Researcher: The surface this binder covers runs from the end of a helix across neighbouring strands and loops of a MarR-family DNA-binding transcriptional regulator from Chitinophagaceae.

The target sequence is MNFYQDLGFLVFGSRLKRLGNTFINDVNRIYKNHKIQFDASWFPVFYILSQKDEVSIKEISNNLKVSHSAISQLASSLQQKGFIKSVISKADARHKNIMLTAKGRKLLEKIKPVWFALEKAMNELAEESGSSSKKILKALTGIETSLSEKDFFDRIESHL

The starting minibinder, 64 residues long, is SMSLPERVDELNPLLEELHEALDKAKDAGDKAAEARISQIITETLAVQDEVLPMVIEEAEAAQQ

Folding the sequences together gives this model.
Amino acid sequence: MNFYQDLGFLVFGSRLKRLGNTFINDVNRIYKNHKIQFDASWFPVFYILSQKDEVSIKEISNNLKVSHSAISQLASSLQQKGFIKSVISKADARHKNIMLTAKGRKLLEKIKPVWFALEKAMNELAEESGSSSKKILKALTGIETSLSEKDFFDRIESHL
Amino acid sequence: SMSLPERVDELNPLLEELHEALDKAKDAGDKAAEARISQIITETLAVQDEVLPMVIEEAEAAQQ
């Protein structure tokens, strides 16, 4: 562990990846330990459907910054499992939407307490780090915004 | 006869019944029924995936 800390910002991306994997793996262990048939990767679909009765694949992709193909593949898998269904949009018959089935809604009720506990645990980590969730999130947004303006490839090239 | 949108709408209740049957087969440990019902679900979804674009295309043409 001291090796990565000694390399500073050179390995920042590798450290973020390791932390992200740790979080995802531990959240999936929580679902397994509580016998909840859910996977952390299903979050984008279940989250937006917890806020809206029905939604298009395009809207999920745009709102959550996940590729359309990734969301489409995830949605197909969740349809196969019986958690979501395809419907013709009530607002516009020219569009297809997805929505939770009764089975999907029952699963949502089981995972909501886990999402609540997850957020509380993450806030604890932020405070113990000597910072705050607000400061950490602001820094992440700043990096994301900078990358959208000039990508990492170009930033590296400019220093070679 | 049923219209294209009505045929698509009927597939969702059928899929719900098939998933209920699948769950019962899993609870009973009936691997043969589980495999058969899973295949029927896959085929039913393939039909829905084929028909939904036609419904949307008809609705788009109606806006002309």

Modeller: All structures and binding effects here are predictions, not experimental findings. Each design is compared with the template, the best binder so far, and every mutation is in the binder.

Researcher: Does L52A favour or disfavour binding?

Modeller: It disfavours predicted binding. Leu52, on the binder's second helix, rests against the target's Ile88 and Lys96, which alanine hardly reaches, so lost nonpolar contact is a likely cause. The salt bridge from binder Glu16 to target Lys85 also disappears.

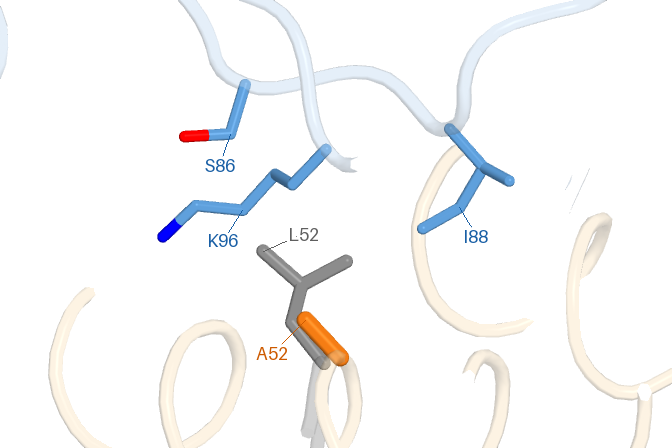
L52A near target Ser86, Ile88 and Lys96, with the old side chain gray, the new one orange and target residues blue. Dashes in these pictures mark polar contacts in a single prediction; a bond that most other predictions lack is treated as absent in the text.

Researcher: Would T42S/L52Q bind more weakly than the template, or more strongly?

Modeller: More weakly, by prediction. Binder Thr42 hydrogen-bonds to target Gln80 in the template, but this design has no reliable placement. Either trimming that threonine or making position 52 polar could be responsible.

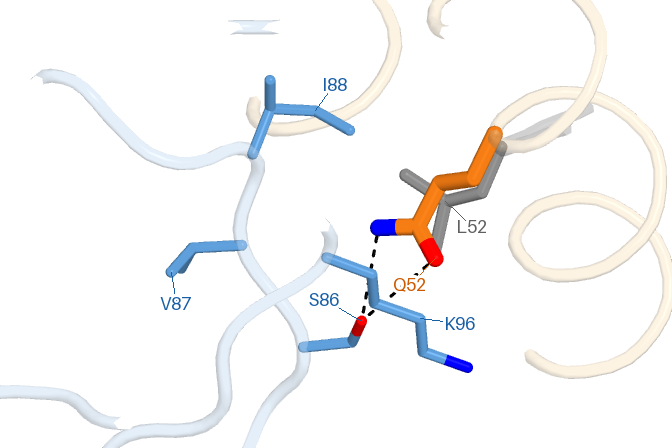
L52Q beside target Ser86, Val87, Ile88 and Lys96.

Researcher: If E16Q were built, would it beat the template?

Modeller: Probably not; it is expected to fall far short. Glutamine keeps the size of Glu16, on the binder's first helix, but lacks the charge that pairs with target Lys85. That suggests the charge matters, though the new arrangement is uncertain.

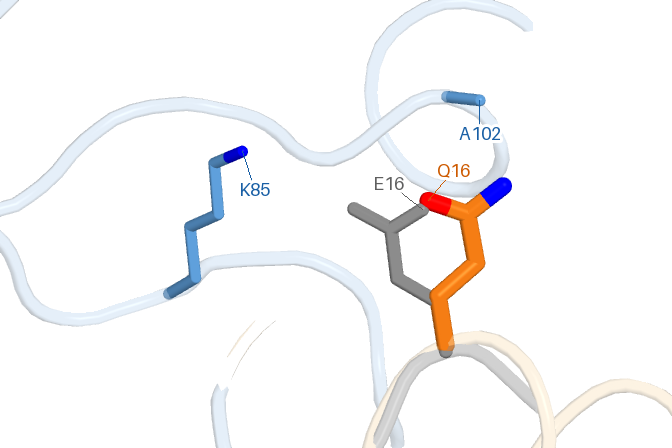
E16Q with target Lys85 and Ala102.

Researcher: What does T42L do to the strength of the complex?

Modeller: It weakens the modelled complex. Leucine's side chain cannot replace the threonine's hydrogen bond to target Gln80. With no dependable geometry for this design, that explanation remains an inference.

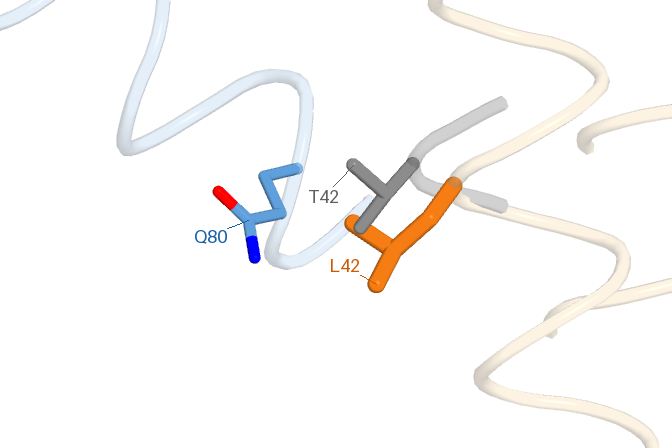
T42L next to target Gln80.

Researcher: Does Q48R reduce affinity?

Modeller: Yes, predicted affinity drops sharply. Gln48, on the binder's second helix, only grazes the target's Gln79 and Ser86. A longer, positive arginine may fit poorly on this lysine-rich surface, but no clear binding mode emerges to confirm it.

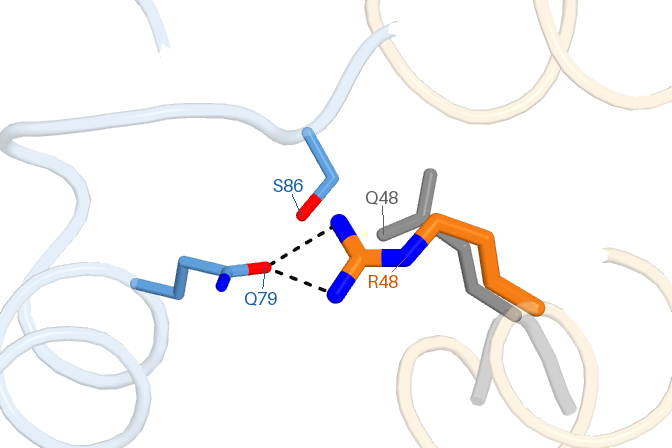
Q48R near target Gln79 and Ser86.

Researcher: Briefly, how does R7L change binding?

Modeller: It boosts computed binding, and R7L joins the template. Neither arginine nor leucine at this first-helix position keeps contact with the target. Binder Glu16 newly touches target Thr101, but the contacts offer no direct explanation.

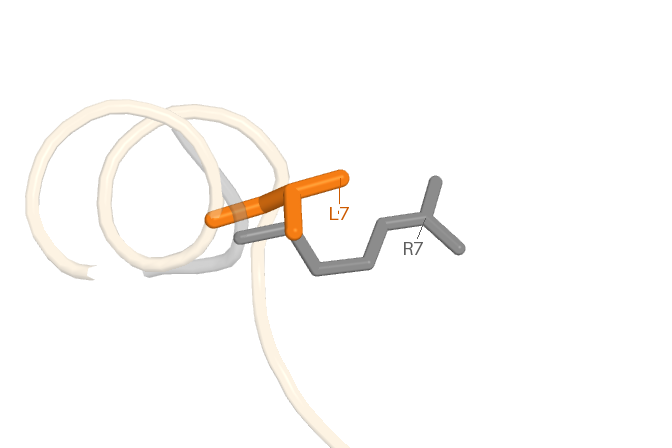
R7L, with no target residue close enough to draw.

Researcher: Is A32E favourable or unfavourable for binding?

Modeller: Neither, in the prediction, so Ala32 stays. This second-helix position has no steady target contact with either side chain. Binder Glu16 loses its touch on target Thr101, suggesting that contact counts for little.

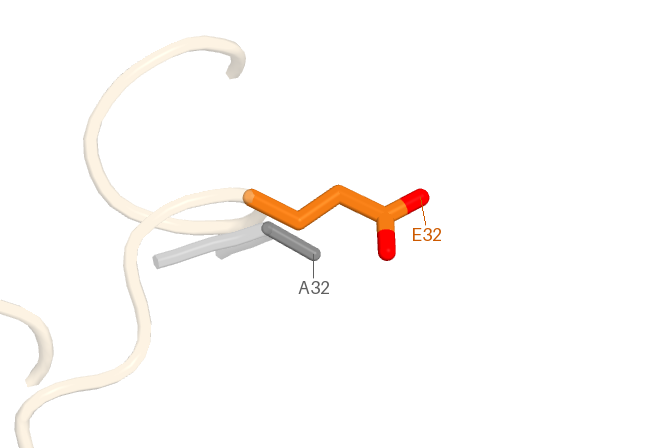
A32E, with no target residue within drawing range.

Researcher: Would L52K make a weaker binder or a stronger one?

Modeller: Much weaker, the model predicts, with no settled orientation. Lysine would put a positive charge where leucine meets the target's nonpolar Ile88 and positive Lys96, plausibly suiting neither.

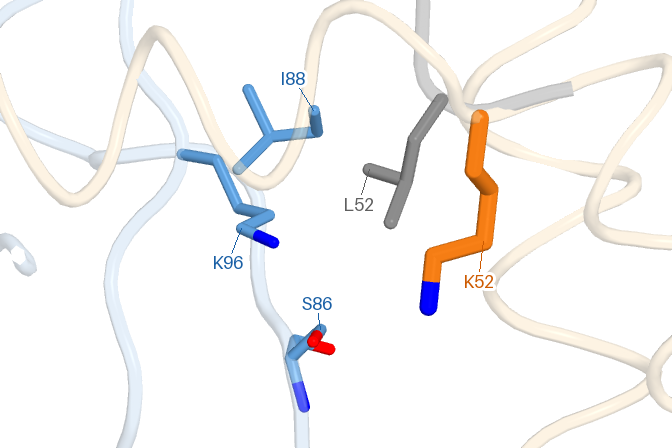
L52K laid onto the earlier design's pose, beside target Ser86, Ile88 and Lys96.

Researcher: Supposing N12V/L52A were made, would it outdo the template?

Modeller: Probably not; predicted binding is far poorer, and its placement is unresolved. Asn12, on the binder's first helix, lies against target Lys85 and hydrogen-bonds to the backbone of target Ser86. Valine's side chain cannot make that bond, but L52A is already unfavourable alone, so valine's share is unclear.

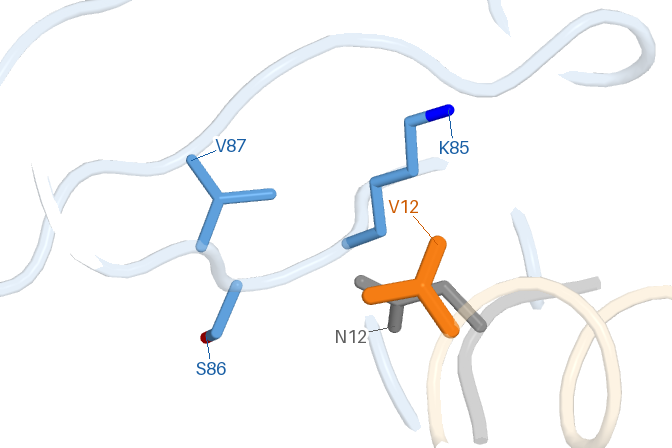
N12V with target Lys85, Ser86 and Val87.

Researcher: How does I56Q affect the strength of the complex?

Modeller: Nothing notable is predicted, so the template keeps Ile56. Both side chains lean on target Arg94 from the second helix, and glutamine adds a hydrogen bond to its backbone. Binder Val8 also meets target Ile88. The new bond may only repay the cost of taking the amide out of water.

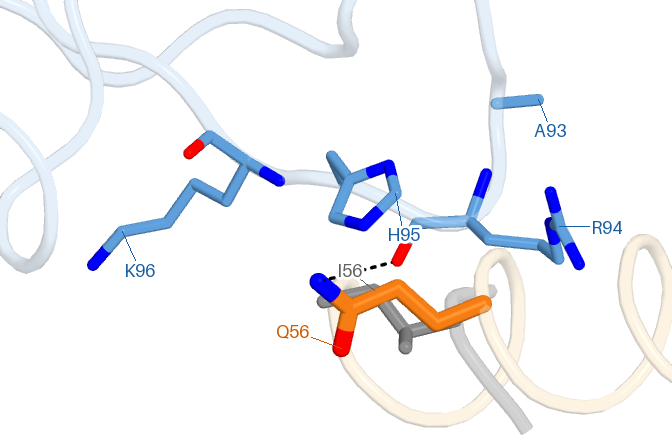
I56Q near target Ala93, Arg94, His95 and Lys96.

Researcher: Does L52F/I56Q lower affinity?

Modeller: No, computed affinity rises, and both mutations are carried forward. Phenylalanine keeps leucine's contacts with target Ile88 and Lys96 and extends to Ser86 and Val87. Binder Gln56 and Val8 behave as with I56Q alone. Since that mutation is neutral by itself, the gain probably comes from the flat ring covering more of the strand, though it could depend on the pairing.

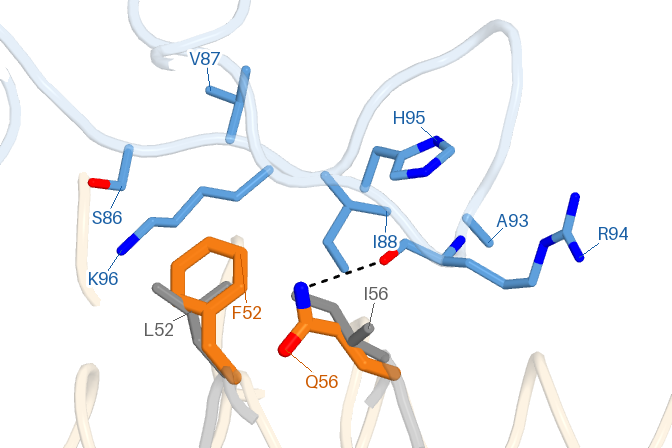
L52F/I56Q with target Ser86 to Ile88 and Ala93 to Lys96.

Researcher: What does F52W/Q56E do to binding?

Modeller: It erodes predicted binding severely. Tryptophan retains the target's Val87, Ile88 and Lys96 but loses Ser86. Glutamate loses the backbone hydrogen bond and scarcely reaches target Arg94, despite their opposite charges. Binder Val8 and Val55 also leave target Ile88, and binder Ala59 leaves target Ala93. The bulkier ring may prop the surfaces apart, but either mutation could contribute.

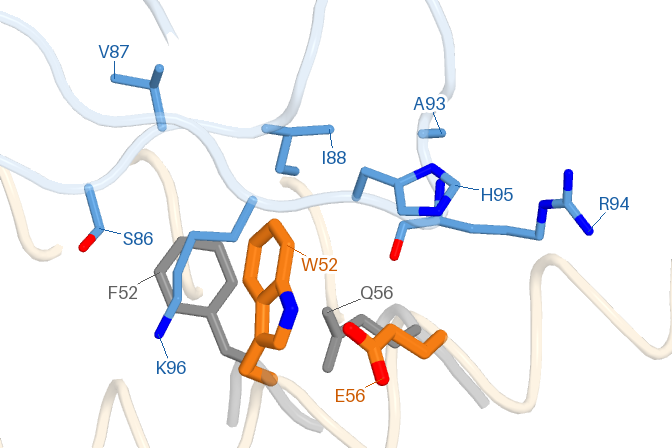
F52W/Q56E with target Ser86 to Ile88 and Ala93 to Lys96.

Researcher: Does E16R/F52W help or hinder binding?

Modeller: It hinders modelled binding greatly, leaving no trustworthy arrangement. Arginine would face target Lys85 with a like charge in place of the salt bridge, while tryptophan may crowd the strand. Their effects cannot be separated here.

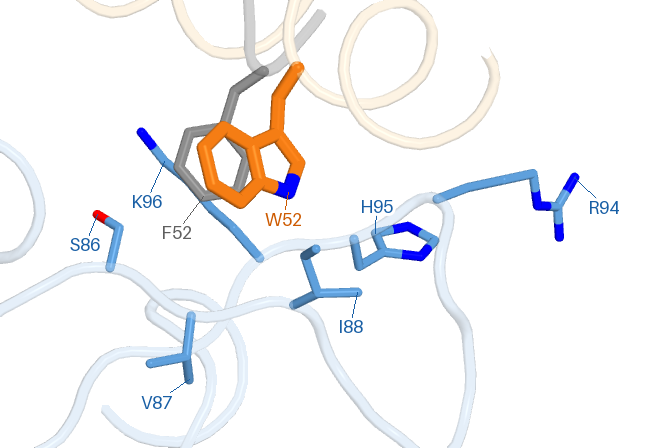
F52W among target Ser86 to Ile88 and Arg94 to Lys96.

Researcher: Would F52Y/Q63R bind less tightly than the template, or more?

Modeller: Less tightly, according to the prediction. Tyrosine keeps the target's Ser86, Ile88 and Lys96 and hydrogen-bonds to the Val87 backbone. Binder Gln63 only brushes target Arg94; arginine there lies against it, bringing like charges together, and forms a salt bridge with target Asp92. Binder Asp49 and Glu60 gain bridges to target Lys96 and Arg94, respectively. Repulsion or the cost of burying a hydroxyl may outweigh these gains, but the contacts don't settle it.

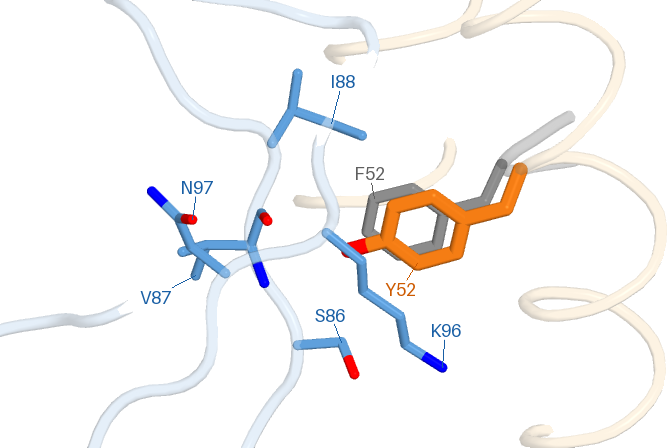
F52Y beside target Ser86, Val87, Ile88, Lys96 and Asn97.

Researcher: Would P13E, if built, bind better than the template?

Modeller: Yes, it is expected to, and P13E enters the template. Neither residue holds a target contact. Elsewhere, binder Pro5 gains target Ile88 while binder Glu16 loses target Thr101. Proline lacks the backbone hydrogen a helix uses, so replacing it may steady the first helix around Asn12 and Glu16.

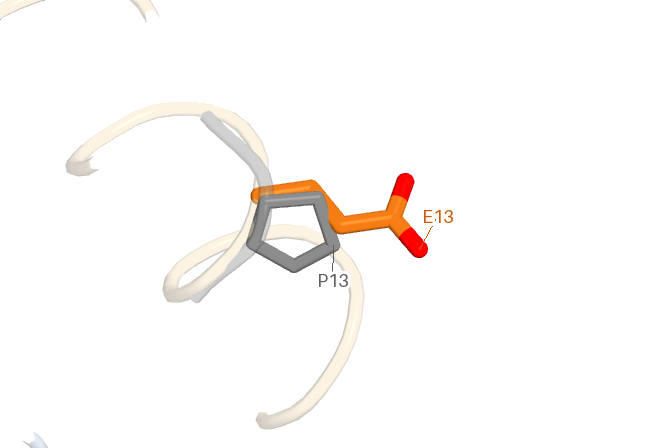
P13E, with no target residue near enough to show.

Researcher: What happens to the strength of the complex with E16M/E60D?

Modeller: It falls steeply in the model. Methionine gives up the salt bridge to target Lys85 and finds no lasting contact. Binder Glu60 rests on target Arg94, which the shorter aspartate hardly meets. The result for E16Q makes the lost charge a likely contributor, though neither mutation is isolated.

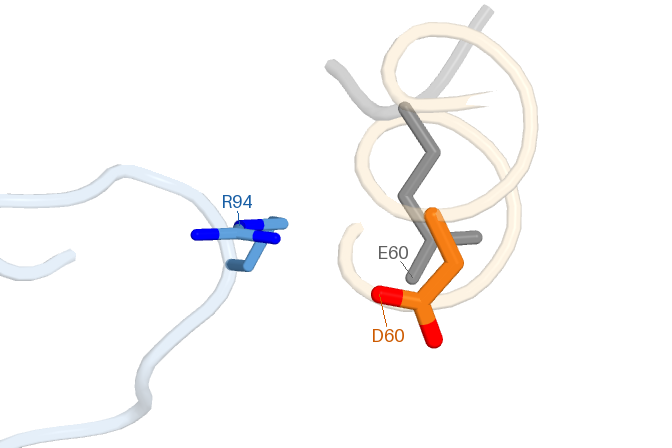
E60D near target Arg94.

Researcher: Does H19Y/Q48T decrease affinity?

Modeller: Yes, predicted affinity decreases greatly. His19, on the binder's first helix, hydrogen-bonds to the backbones of target Gln80 and Gly82. Tyrosine still touches the target's Lys81 and Gly82 but bonds to the Gln79 backbone instead. Threonine loses the hydrogen bond that binder Gln48 makes to target Gln79 in this template, while binder Glu16 regains target Thr101. Histidine may fit that helix end better, and threonine may be too short; either could account for the drop.

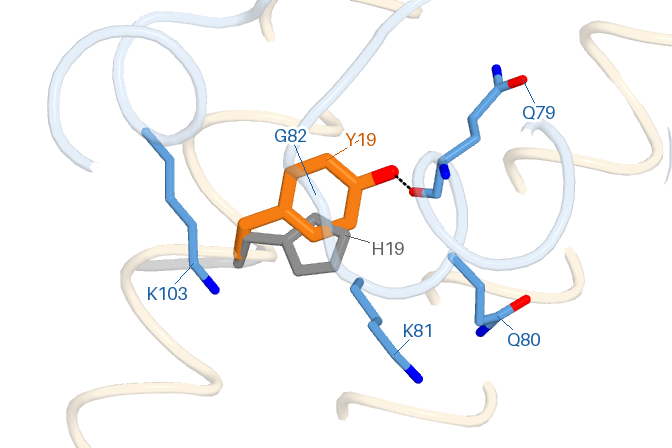
H19Y with target Gln79 to Gly82 and Lys103.

Researcher: Which design is best overall?

Modeller: R7L/P13E/L52F/I56Q, which has a confidently modelled interface and is predicted to bind far better than the start.

Its sequence is SMSLPELVDELNELLEELHEALDKAKDAGDKAAEARISQIITETLAVQDEVFPMVQEEAEAAQQ

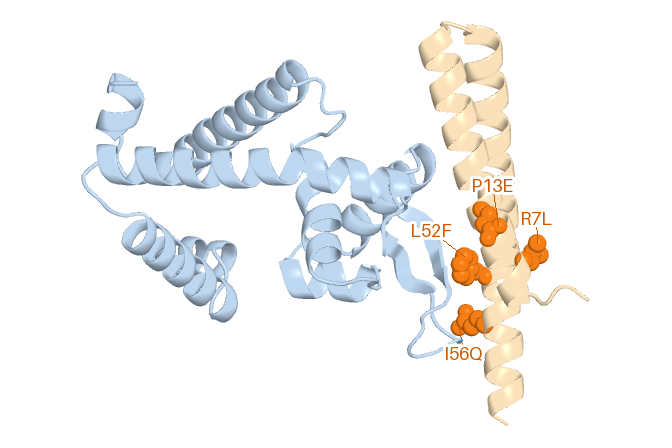
The whole final complex, with the target pale blue, the binder pale orange and the side chains of R7L/P13E/L52F/I56Q as orange spheres.

Researcher: So what does this target want from a binder?

Modeller: The predictions favour phenylalanine at binder position 52, spread over the target's Ser86, Val87, Ile88 and Lys96, with the binder's nonpolar Pro5, Val8 and Val55 gathered around that isoleucine. They also favour a negative side chain at position 16, facing target Lys85.

The best design keeps hydrogen bonds from binder Asn12 and His19 to the target backbone, and from binder Thr42 and Gln48 to target Gln80 and Gln79, although positions 12 and 19 change only in paired mutations. Position 56 accepts isoleucine or glutamine against target Arg94. Binder Asp23 pairs with target Lys103, and binder Leu45 covers target Gln79 and Gln80, but neither is varied. Away from the interface, leucine at 7 and glutamate in place of proline at 13 are preferred.

The predictions argue against a small or positive residue at 52, losing the charge at 16, leucine at 42 and arginine at 48. Tryptophan and tyrosine at 52 appear only in poorer designs, always alongside another mutation. Extra hydrogen bonds and salt bridges do not by themselves ensure better predicted binding.